# Shaping a nanobody against a Rhodothermales peptidyl-prolyl cis-trans isomerase

The surface covered by this nanobody ran across several strands of a Rhodothermales peptidyl-prolyl cis-trans isomerase and onto neighbouring helices and loops, mixing aromatic side chains with polar groups.

Target sequence: MRKSLFLLPLLLLFAACDATDSDVASANSTVTVNYTGTLEDGTVFDQAQGATFNLAQTIPGFRDGVAGMRIGEQRTFVVPPEQGYGAQGVPGTIPPNATLTFEVELVDVL

Starting nanobody: EVQLVESGGGVVQPGGSLRLSCVASRIIGTEMPAAWYRQTPGNQRDWLATINGADKVHYADSVKGRFTVSRDNAKNTVYLQMNSLRPEDTALYYCRDMIVRYWGQGTLVTVSS

Backbone model:
């Protein structure tokens, strides 16, 4: 005889317990952060306290670097140009093919 | 909510002036850089100016001396003051946050009699 009745409670437990954690950012979260962005030469190209972002709308390297952070966590991560501003850069601020370093503190997940 | 909103466009005669505004939901203090671009139909966006976190501004040669970027942190706003406008300045104007990777709707500037 099949034991299908024993699997239903386990499936519900996995779905309910693992589905949400309001203290953890996902790639689609709206977050409040403190951050500093630097070029390879140490130049600060961007910095803010209490900035709010929809991570899905940010450059891929920032989104992916912040995803998985808990509120209060500080993380440093490196963004290669293909996940940042690419070959064009941002004239006057970010050179072509720049590798970026971000230091981020996750303040809130909204 | 994390969008830049451009405004202040309009129709102006050659030699005239306009002040464009860029409101950013995340500007805190003087450290947030912003960049201005413009686009004519059928062309790529042209970079015009960038203001960095220390209020240093870099300009494209085509607008240097005519356009000025400034910031008002109390209003979370970056401005583009455009003077001595020419018909070739007719374009859709955009501002861009450094981290947000999408473009807004822009604000249209038309320089004609």
């Amino acid at each position: 005889m099949r034991k299908s009745l024993f699997l239903l409670p386990l499936l519900l437990l996995f779905a309910a317990c693992d589905a949400t954690d309001s203290d953890v950012a996902s790639a689609n979260s709206t977050v409040t952060v403190n951050y500093t962005g630097t070029l390879e030469d140490g130049t600060v190209f961007d910095q803010a306290q209490g900035a709010t972002f929809n991570l899905a709308q940010t450059i891929p390297g920032f989104r992916d670097g912040v995803a998985g952070m808990r509120i209060g966590e500080q993380r440093t991560f490196v963004v290669p140009p293909e996940q940042g501003y690419g070959a064009q850069g941002v004239p006057g601020t970010i050179p072509p093919n720049a590798t970026l370093t971000f230091e981020v503190e996750l303040v809130d997940v909204l | 909510e994390v969008q830049l909103v451009e405004s202040g466009g309009g129709v102006v005669q050659p030699g005239g002036s306009l002040r464009l505004s860029c409101v950013a939901s995340r500007i805190i203090g003087t450290e947030m850089p912003a960049a201005w671009y413009r686009q004519t139909p059928g062309n790529q966006r042209d970079w015009l100016a960038t203001i960095n976190g220390a209020d240093k501004v870099h300009y494209a040669d085509s607008v240097k001396g005519r356009f000025t970027v400034s910031r008002d942190n109390a209003k979370n706003t970056v401005y583009l003051q455009m003077n001595s406008l020419r018909p070739e300045d007719t374009a859709l104007y955009y501002c861009r946050d450094m981290i947000v990777r999408y473009w807004g709707q822009g604000t249209l500037v038309t320089v004609s009699s």

All structures and binding outcomes here were computed, and none was measured. Numbering is sequential along each chain, without an antibody scheme.

At the start, the binder's CDR3 loop placed Ile99 among target Tyr35, Phe53, Thr58, Phe62 and Phe102. CDR1 lay beside target Asp46 and Gln47, while the framework and CDR2 met the target loop around Gly92. Each candidate introduced mutations into the parent sequence, the best binder up to that point.

## 1. Ile99Pro

Ile99Pro, in CDR3, was predicted to be severely damaging. Isoleucine had nestled in the target's aromatic cluster and made a main-chain hydrogen bond with target Ile59. The candidate could not be placed reliably, but proline lacks an amide hydrogen and constrains the backbone, so both interactions may have suffered.

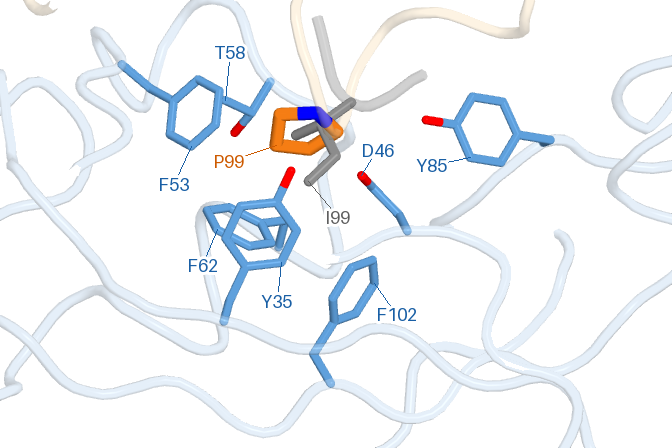
Ile99Pro near target Tyr35, Phe53 and Phe62, with the old side chain gray, the new one orange and target residues blue. Here and below, any dashes link polar atoms that lie close in one sampled model; some don't hold up in repeat predictions, and the text doesn't count them.

## 2. Met98Trp and Ile99Ser

Pairing Met98Trp with Ile99Ser in CDR3 brought a large predicted loss. Methionine had rested against target Val90, Thr93 and Ile94, and no trustworthy arrangement emerged afterwards. Tryptophan may have crowded that loop, or serine may have been too small and polar for the aromatic cluster.

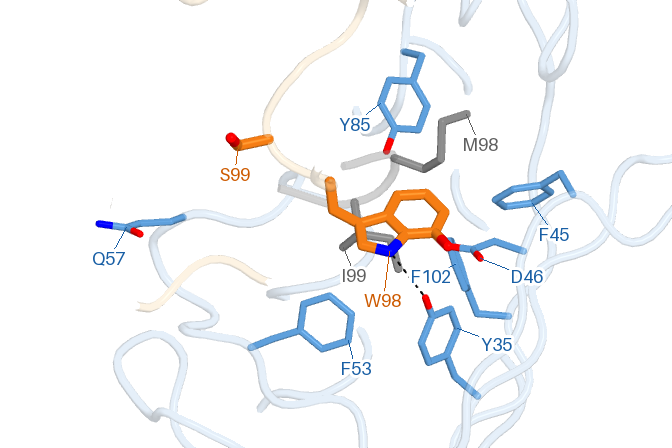
Met98Trp and Ile99Ser with target Tyr35, Phe45, Phe53 and Tyr85.

## 3. Pro33Tyr and Val100Gln

With Pro33Tyr in CDR1 and Val100Gln in CDR3, the nanobody was less likely to bind, by the model. Proline had touched target Asp46, and valine target Phe53. The new contacts were uncertain, leaving added bulk and lost hydrophobic packing as possible causes.

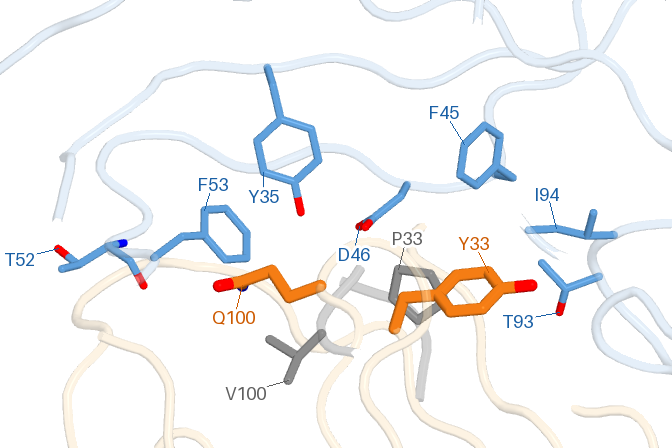
Pro33Tyr and Val100Gln overlaid on the parent's pose, near target Asp46 and Phe53.

## 4. Arg26Phe and Tyr102His

The predicted effect of Arg26Phe in CDR1 with Tyr102His in CDR3 was negative. Arginine had only grazed target Thr52, whereas tyrosine had leaned on target Gln57. Without a dependable structure, neither mutation could be singled out.

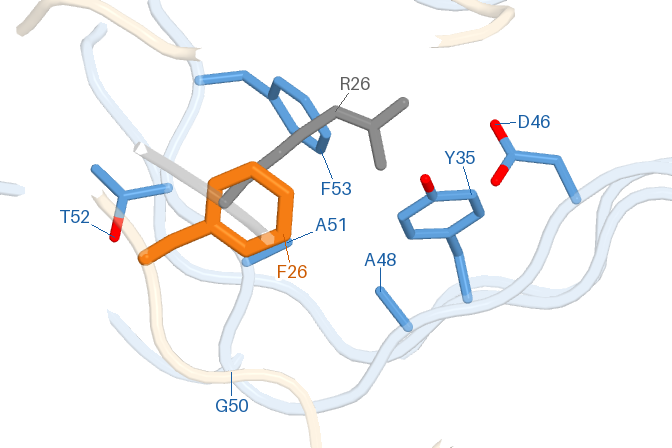
Arg26Phe beside target Gly50, Ala51 and Thr52.

## 5. Ile28Gln and Ile99Gln

Ile28Gln in CDR1 and Ile99Gln in CDR3 were together predicted to be damaging. Binder Ile28 had merely brushed target Gln49 and Gly50, while Ile99 had sat among aromatic rings. Burying a polar amide there seemed the likelier cost, although the candidate's placement was unresolved.

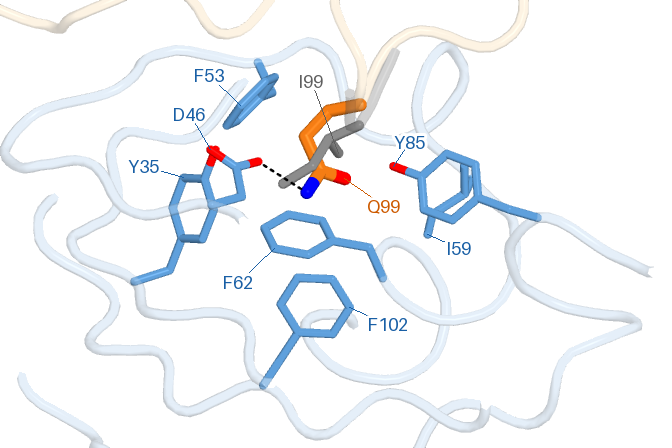
Ile99Gln among target Tyr35, Phe53, Phe62 and Phe102.

## 6. Arg96Gln and Ile99Leu

Arg96Gln and Ile99Leu, both in CDR3, were predicted to be tolerated, and the parent sequence stayed. Binder position 96 had no lasting contact in either form. Leucine kept the aromatic contacts and the backbone bond, packing against target Ile59 instead of Thr58. A similar hydrophobic side chain apparently sufficed here.

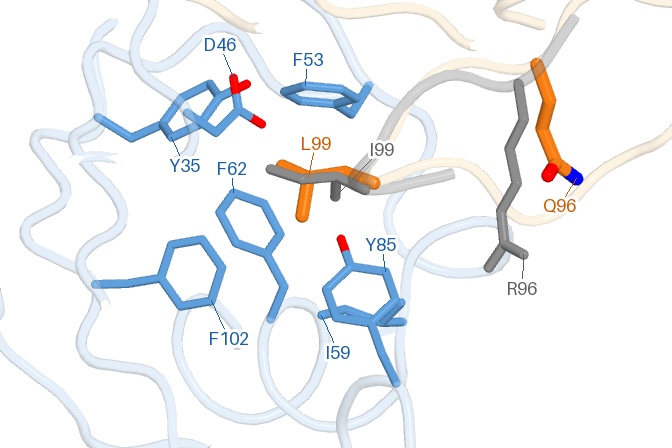
Arg96Gln and Ile99Leu with target Tyr35, Phe53 and Ile59.

## 7. Met32Trp

Met32Trp, in CDR1, had a neutral predicted effect and was not kept. Methionine had lightly touched target Gln47, and tryptophan found no stable partner, so its larger ring seemed to add nothing.

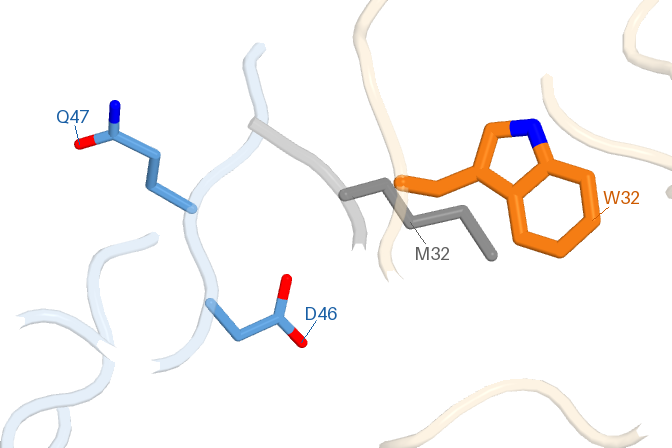
Met32Trp near target Asp46 and Gln47.

## 8. Glu31Gln

Glu31Gln, in CDR1, left the nanobody about as likely to bind, by the model. Contact with target Gln47 loosened, while binder Glu1 gained a hydrogen bond to target Gln57. Removing the charge alone offered no evident benefit, and the parent sequence stood.

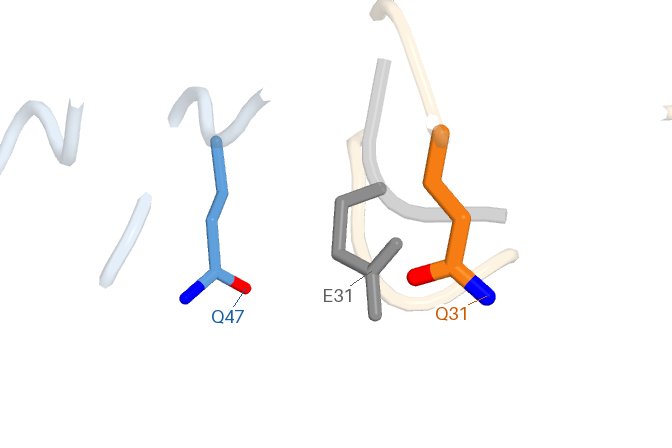
Glu31Gln beside target Gln47.

## 9. Ile28Phe

Ile28Phe, in CDR1, was predicted to be tolerated but was not adopted. Glancing contacts with target Gln49 and Gly50 gave way to equally light ones with target Thr32 and Gly50 through Thr52, and binder Met98 lost touch with target Val90. The ring apparently found nowhere to settle.

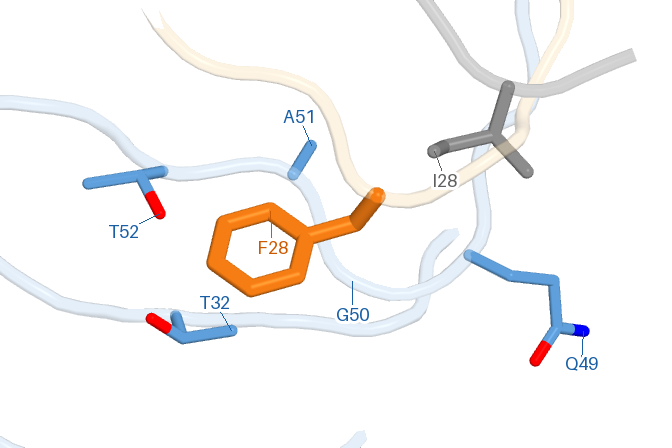
Ile28Phe near target Thr32 and Gln49 through Thr52, with the old binder overlaid on the new pose.

## 10. Pro33Ala

Pro33Ala, in CDR1, produced a predicted gain and entered the parent sequence. Alanine still touched target Asp46 and now hydrogen-bonded to it through the backbone, plausibly because replacing proline freed an amide hydrogen. The earlier tyrosine had that hydrogen too, but came with more bulk and a second mutation. Binder Glu31 and Met32 also gained hydrogen bonds to target Gln47.

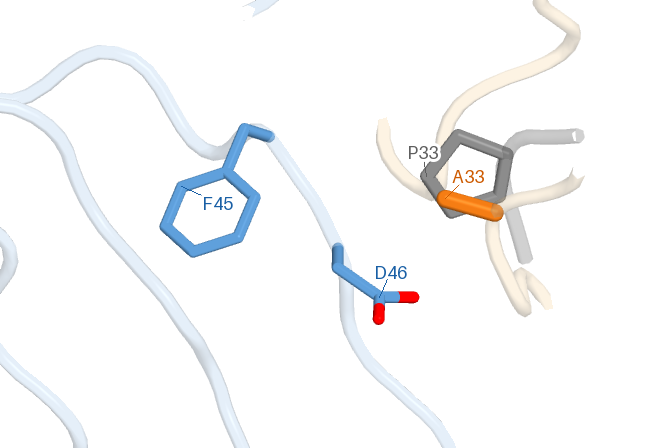
Pro33Ala beside target Phe45 and Asp46.

## 11. Glu31Thr

Glu31Thr, in CDR1, was predicted to be advantageous and was carried forward. Threonine gave up glutamate's hydrogen bond to target Gln47 and only skimmed that strand. Binder Met98 exchanged target Ile94 for Phe45, amid other gains and losses. These mixed contacts did not explain the improvement.

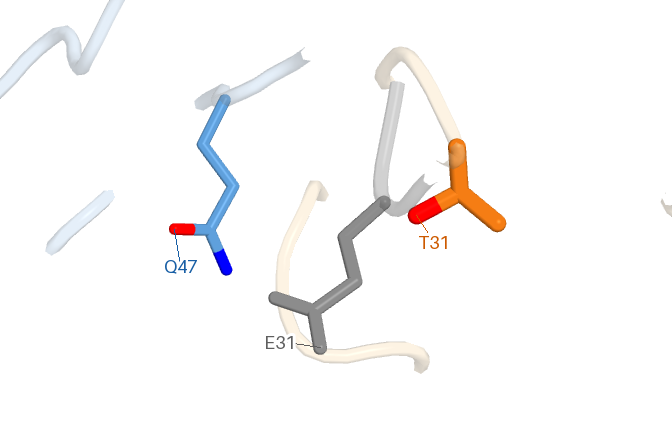
Glu31Thr next to target Gln47.

## 12. Gly29Tyr and Tyr102Val

Gly29Tyr in CDR1 with Tyr102Val in CDR3 gave a predicted loss. The new tyrosine, like glycine, scarcely reached target Gln49, and valine still met target Gln57. Elsewhere, binder Met32 left target Phe53 and binder Asp97 approached target Asp46. Repulsion between those acids may have contributed, though either mutation could have been responsible.

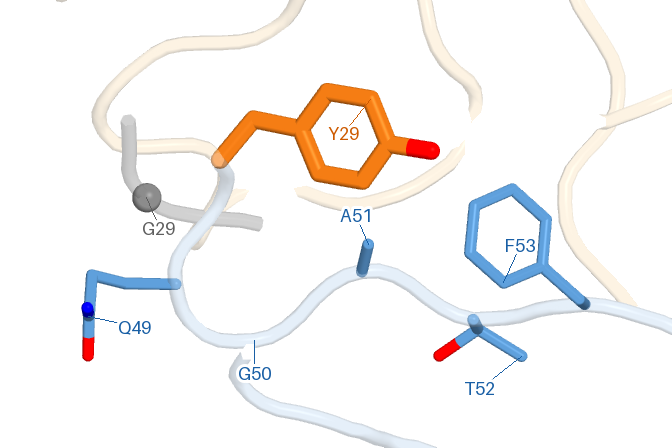
Gly29Tyr along target Gln49 through Phe53.

## 13. Ala34Tyr and Gly53Ala

The predicted effect of Ala34Tyr in CDR1 with Gly53Ala in CDR2 was positive, and both joined the parent sequence. Binder position 34 made no persistent contact before or after. The new alanine traded glycine's backbone bond to target Gln47 for packing against target Val44, while binder Thr31 bonded to the backbone of that glutamine. The added methyl may have helped, but the credit belonged to the pair.

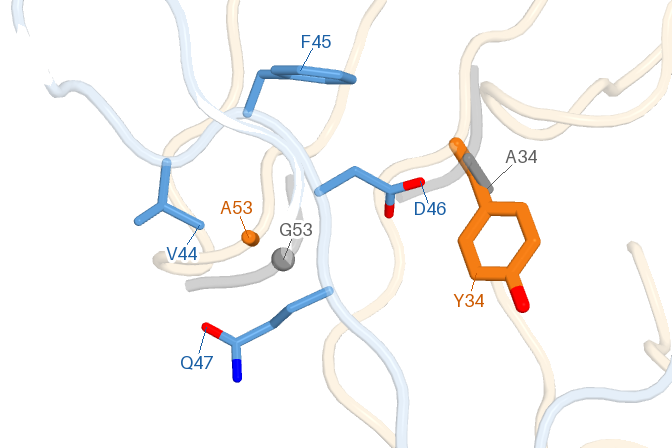
Ala34Tyr and Gly53Ala with target Val44 through Gln47.

## 14. Thr31Gly and Ile99Leu

Thr31Gly in CDR1 and Ile99Leu in CDR3 made binding less likely, by the model. Glycine bonded to the backbone of target Gln47 but lacked threonine's packing, while leucine retained the aromatic contacts. The hold on target Phe45, Pro91 and Gly92 loosened, and binder Asp97 neared target Asp46. Since leucine had been tolerated before, the cost may have depended on the surrounding sequence.

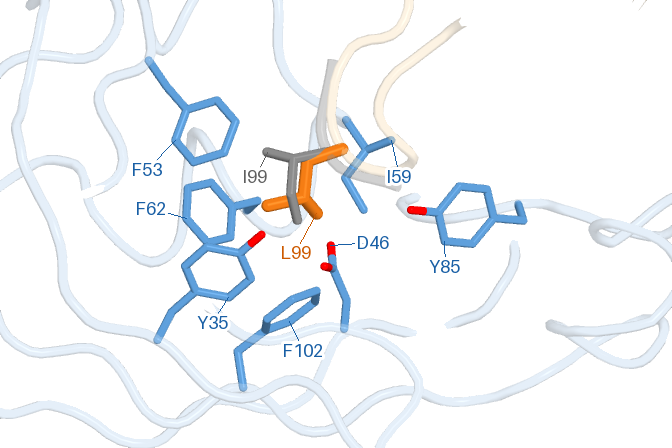
Ile99Leu among target Tyr35, Phe53, Ile59 and Phe62.

## 15. Met32Arg

Met32Arg, in CDR1, was predicted to be advantageous and was retained. Methionine had touched target Ala48 and made a main-chain bond with target Gln47, a role that passed to binder Thr31. Arginine kept the alanine contact, hydrogen-bonded to target Tyr35 and lay against target Asp46. Its long, positive side chain probably suited that hydroxyl and acid in a way tryptophan had not.

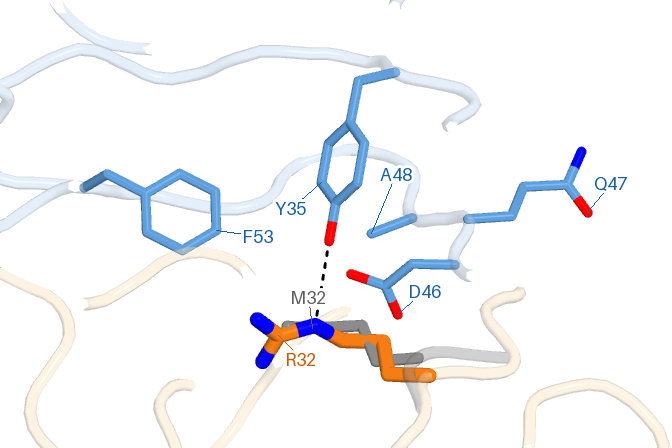
Met32Arg with target Tyr35, Asp46 and Ala48.

## 16. Arg101Asp

Arg101Asp, in CDR3, caused a large predicted loss. Aspartate removed a like-charge pairing with target Arg63 and kept the backbone bond with target Gln57, but lost packing there and a hydrogen bond to the backbone of target Ala56. Distant main-chain bonds to target Gln49 and Thr52 also vanished. Arginine's reach seemed to outweigh any repulsion.

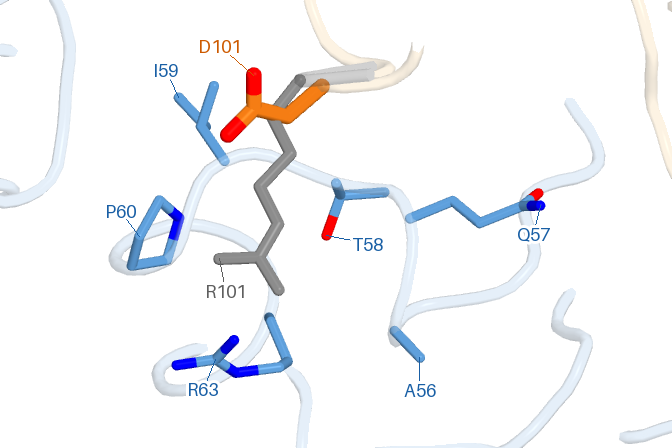
Arg101Asp near target Ala56, Gln57 and Arg63.

## 17. Thr31Gly

Thr31Gly alone, in CDR1, was predicted to be tolerated, leaving the parent sequence unchanged. Both residues made the same main-chain bond with target Gln47, suggesting that the side chain mattered little in this setting.

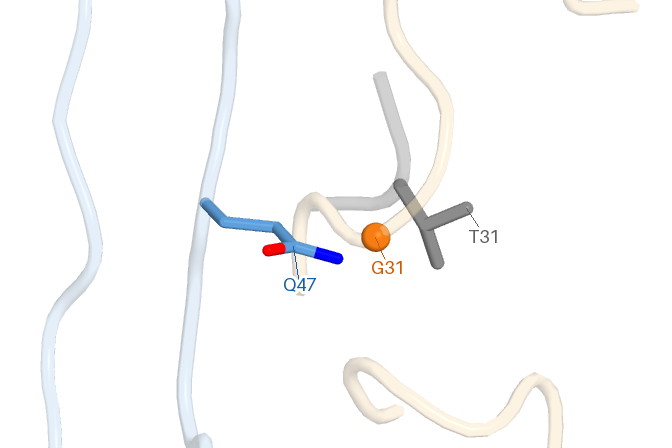
Thr31Gly beside target Gln47.

## 18. Asp97Gly

The predicted effect of Asp97Gly, in CDR3, was strongly negative. Aspartate's backbone had hydrogen-bonded to target Tyr85, whereas glycine held no steady contact. Other binder residues lost interactions with target Phe45, Gln47 and Ile94. Glycine's flexibility may have unsettled the loop and shifted its neighbours.

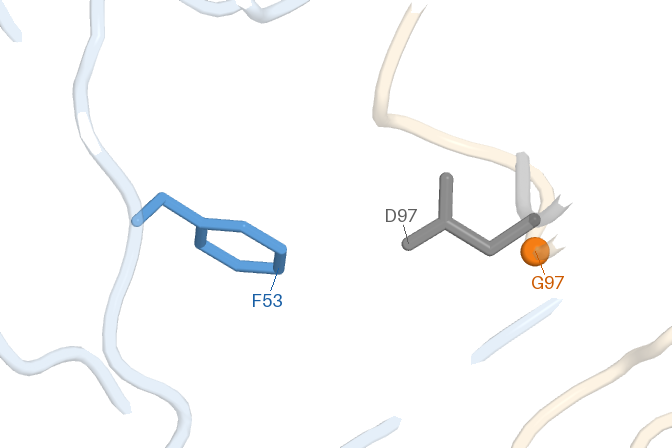
Asp97Gly with target Phe53.

## What this target wants from a binder

The best design was candidate 15, carrying Glu31Thr, Met32Arg, Pro33Ala, Ala34Tyr and Gly53Ala. By the model, it was far more likely to bind than the start, and its interface was predicted with confidence.

Final sequence: EVQLVESGGGVVQPGGSLRLSCVASRIIGTTRAYAWYRQTPGNQRDWLATINAADKVHYADSVKGRFTVSRDNAKNTVYLQMNSLRPEDTALYYCRDMIVRYWGQGTLVTVSS

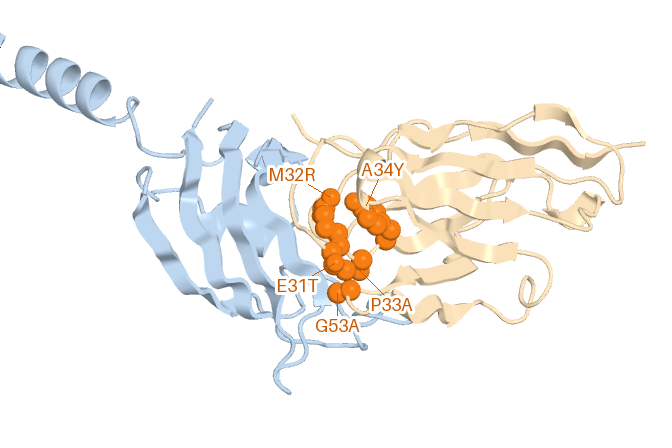
The final complex, with the target pale blue, the binder pale orange and side chains that differ from the start as orange spheres.

In CDR3, the predictions favored a branched hydrophobic residue at binder position 99 for the target's aromatic cluster, with isoleucine the safest. Around it they favored keeping Asp97 and Arg101, while Met98 lay between target Phe45 and the loop bearing Ile94.

In CDR1, they favored a backbone available for hydrogen bonding along target Asp46 to Gln49, with small alanine at binder position 33, arginine at 32 and threonine over glutamate at 31. Binder Tyr34 and Ala53 were supported only as a pair.

The predictions argued against proline at binder position 99, glycine at 97 and aspartate at 101, despite the nearby positive charge. Polar residues at 99 also looked unfavorable, though tested only alongside other mutations, and larger rings at 28 and 32 brought no predicted gain.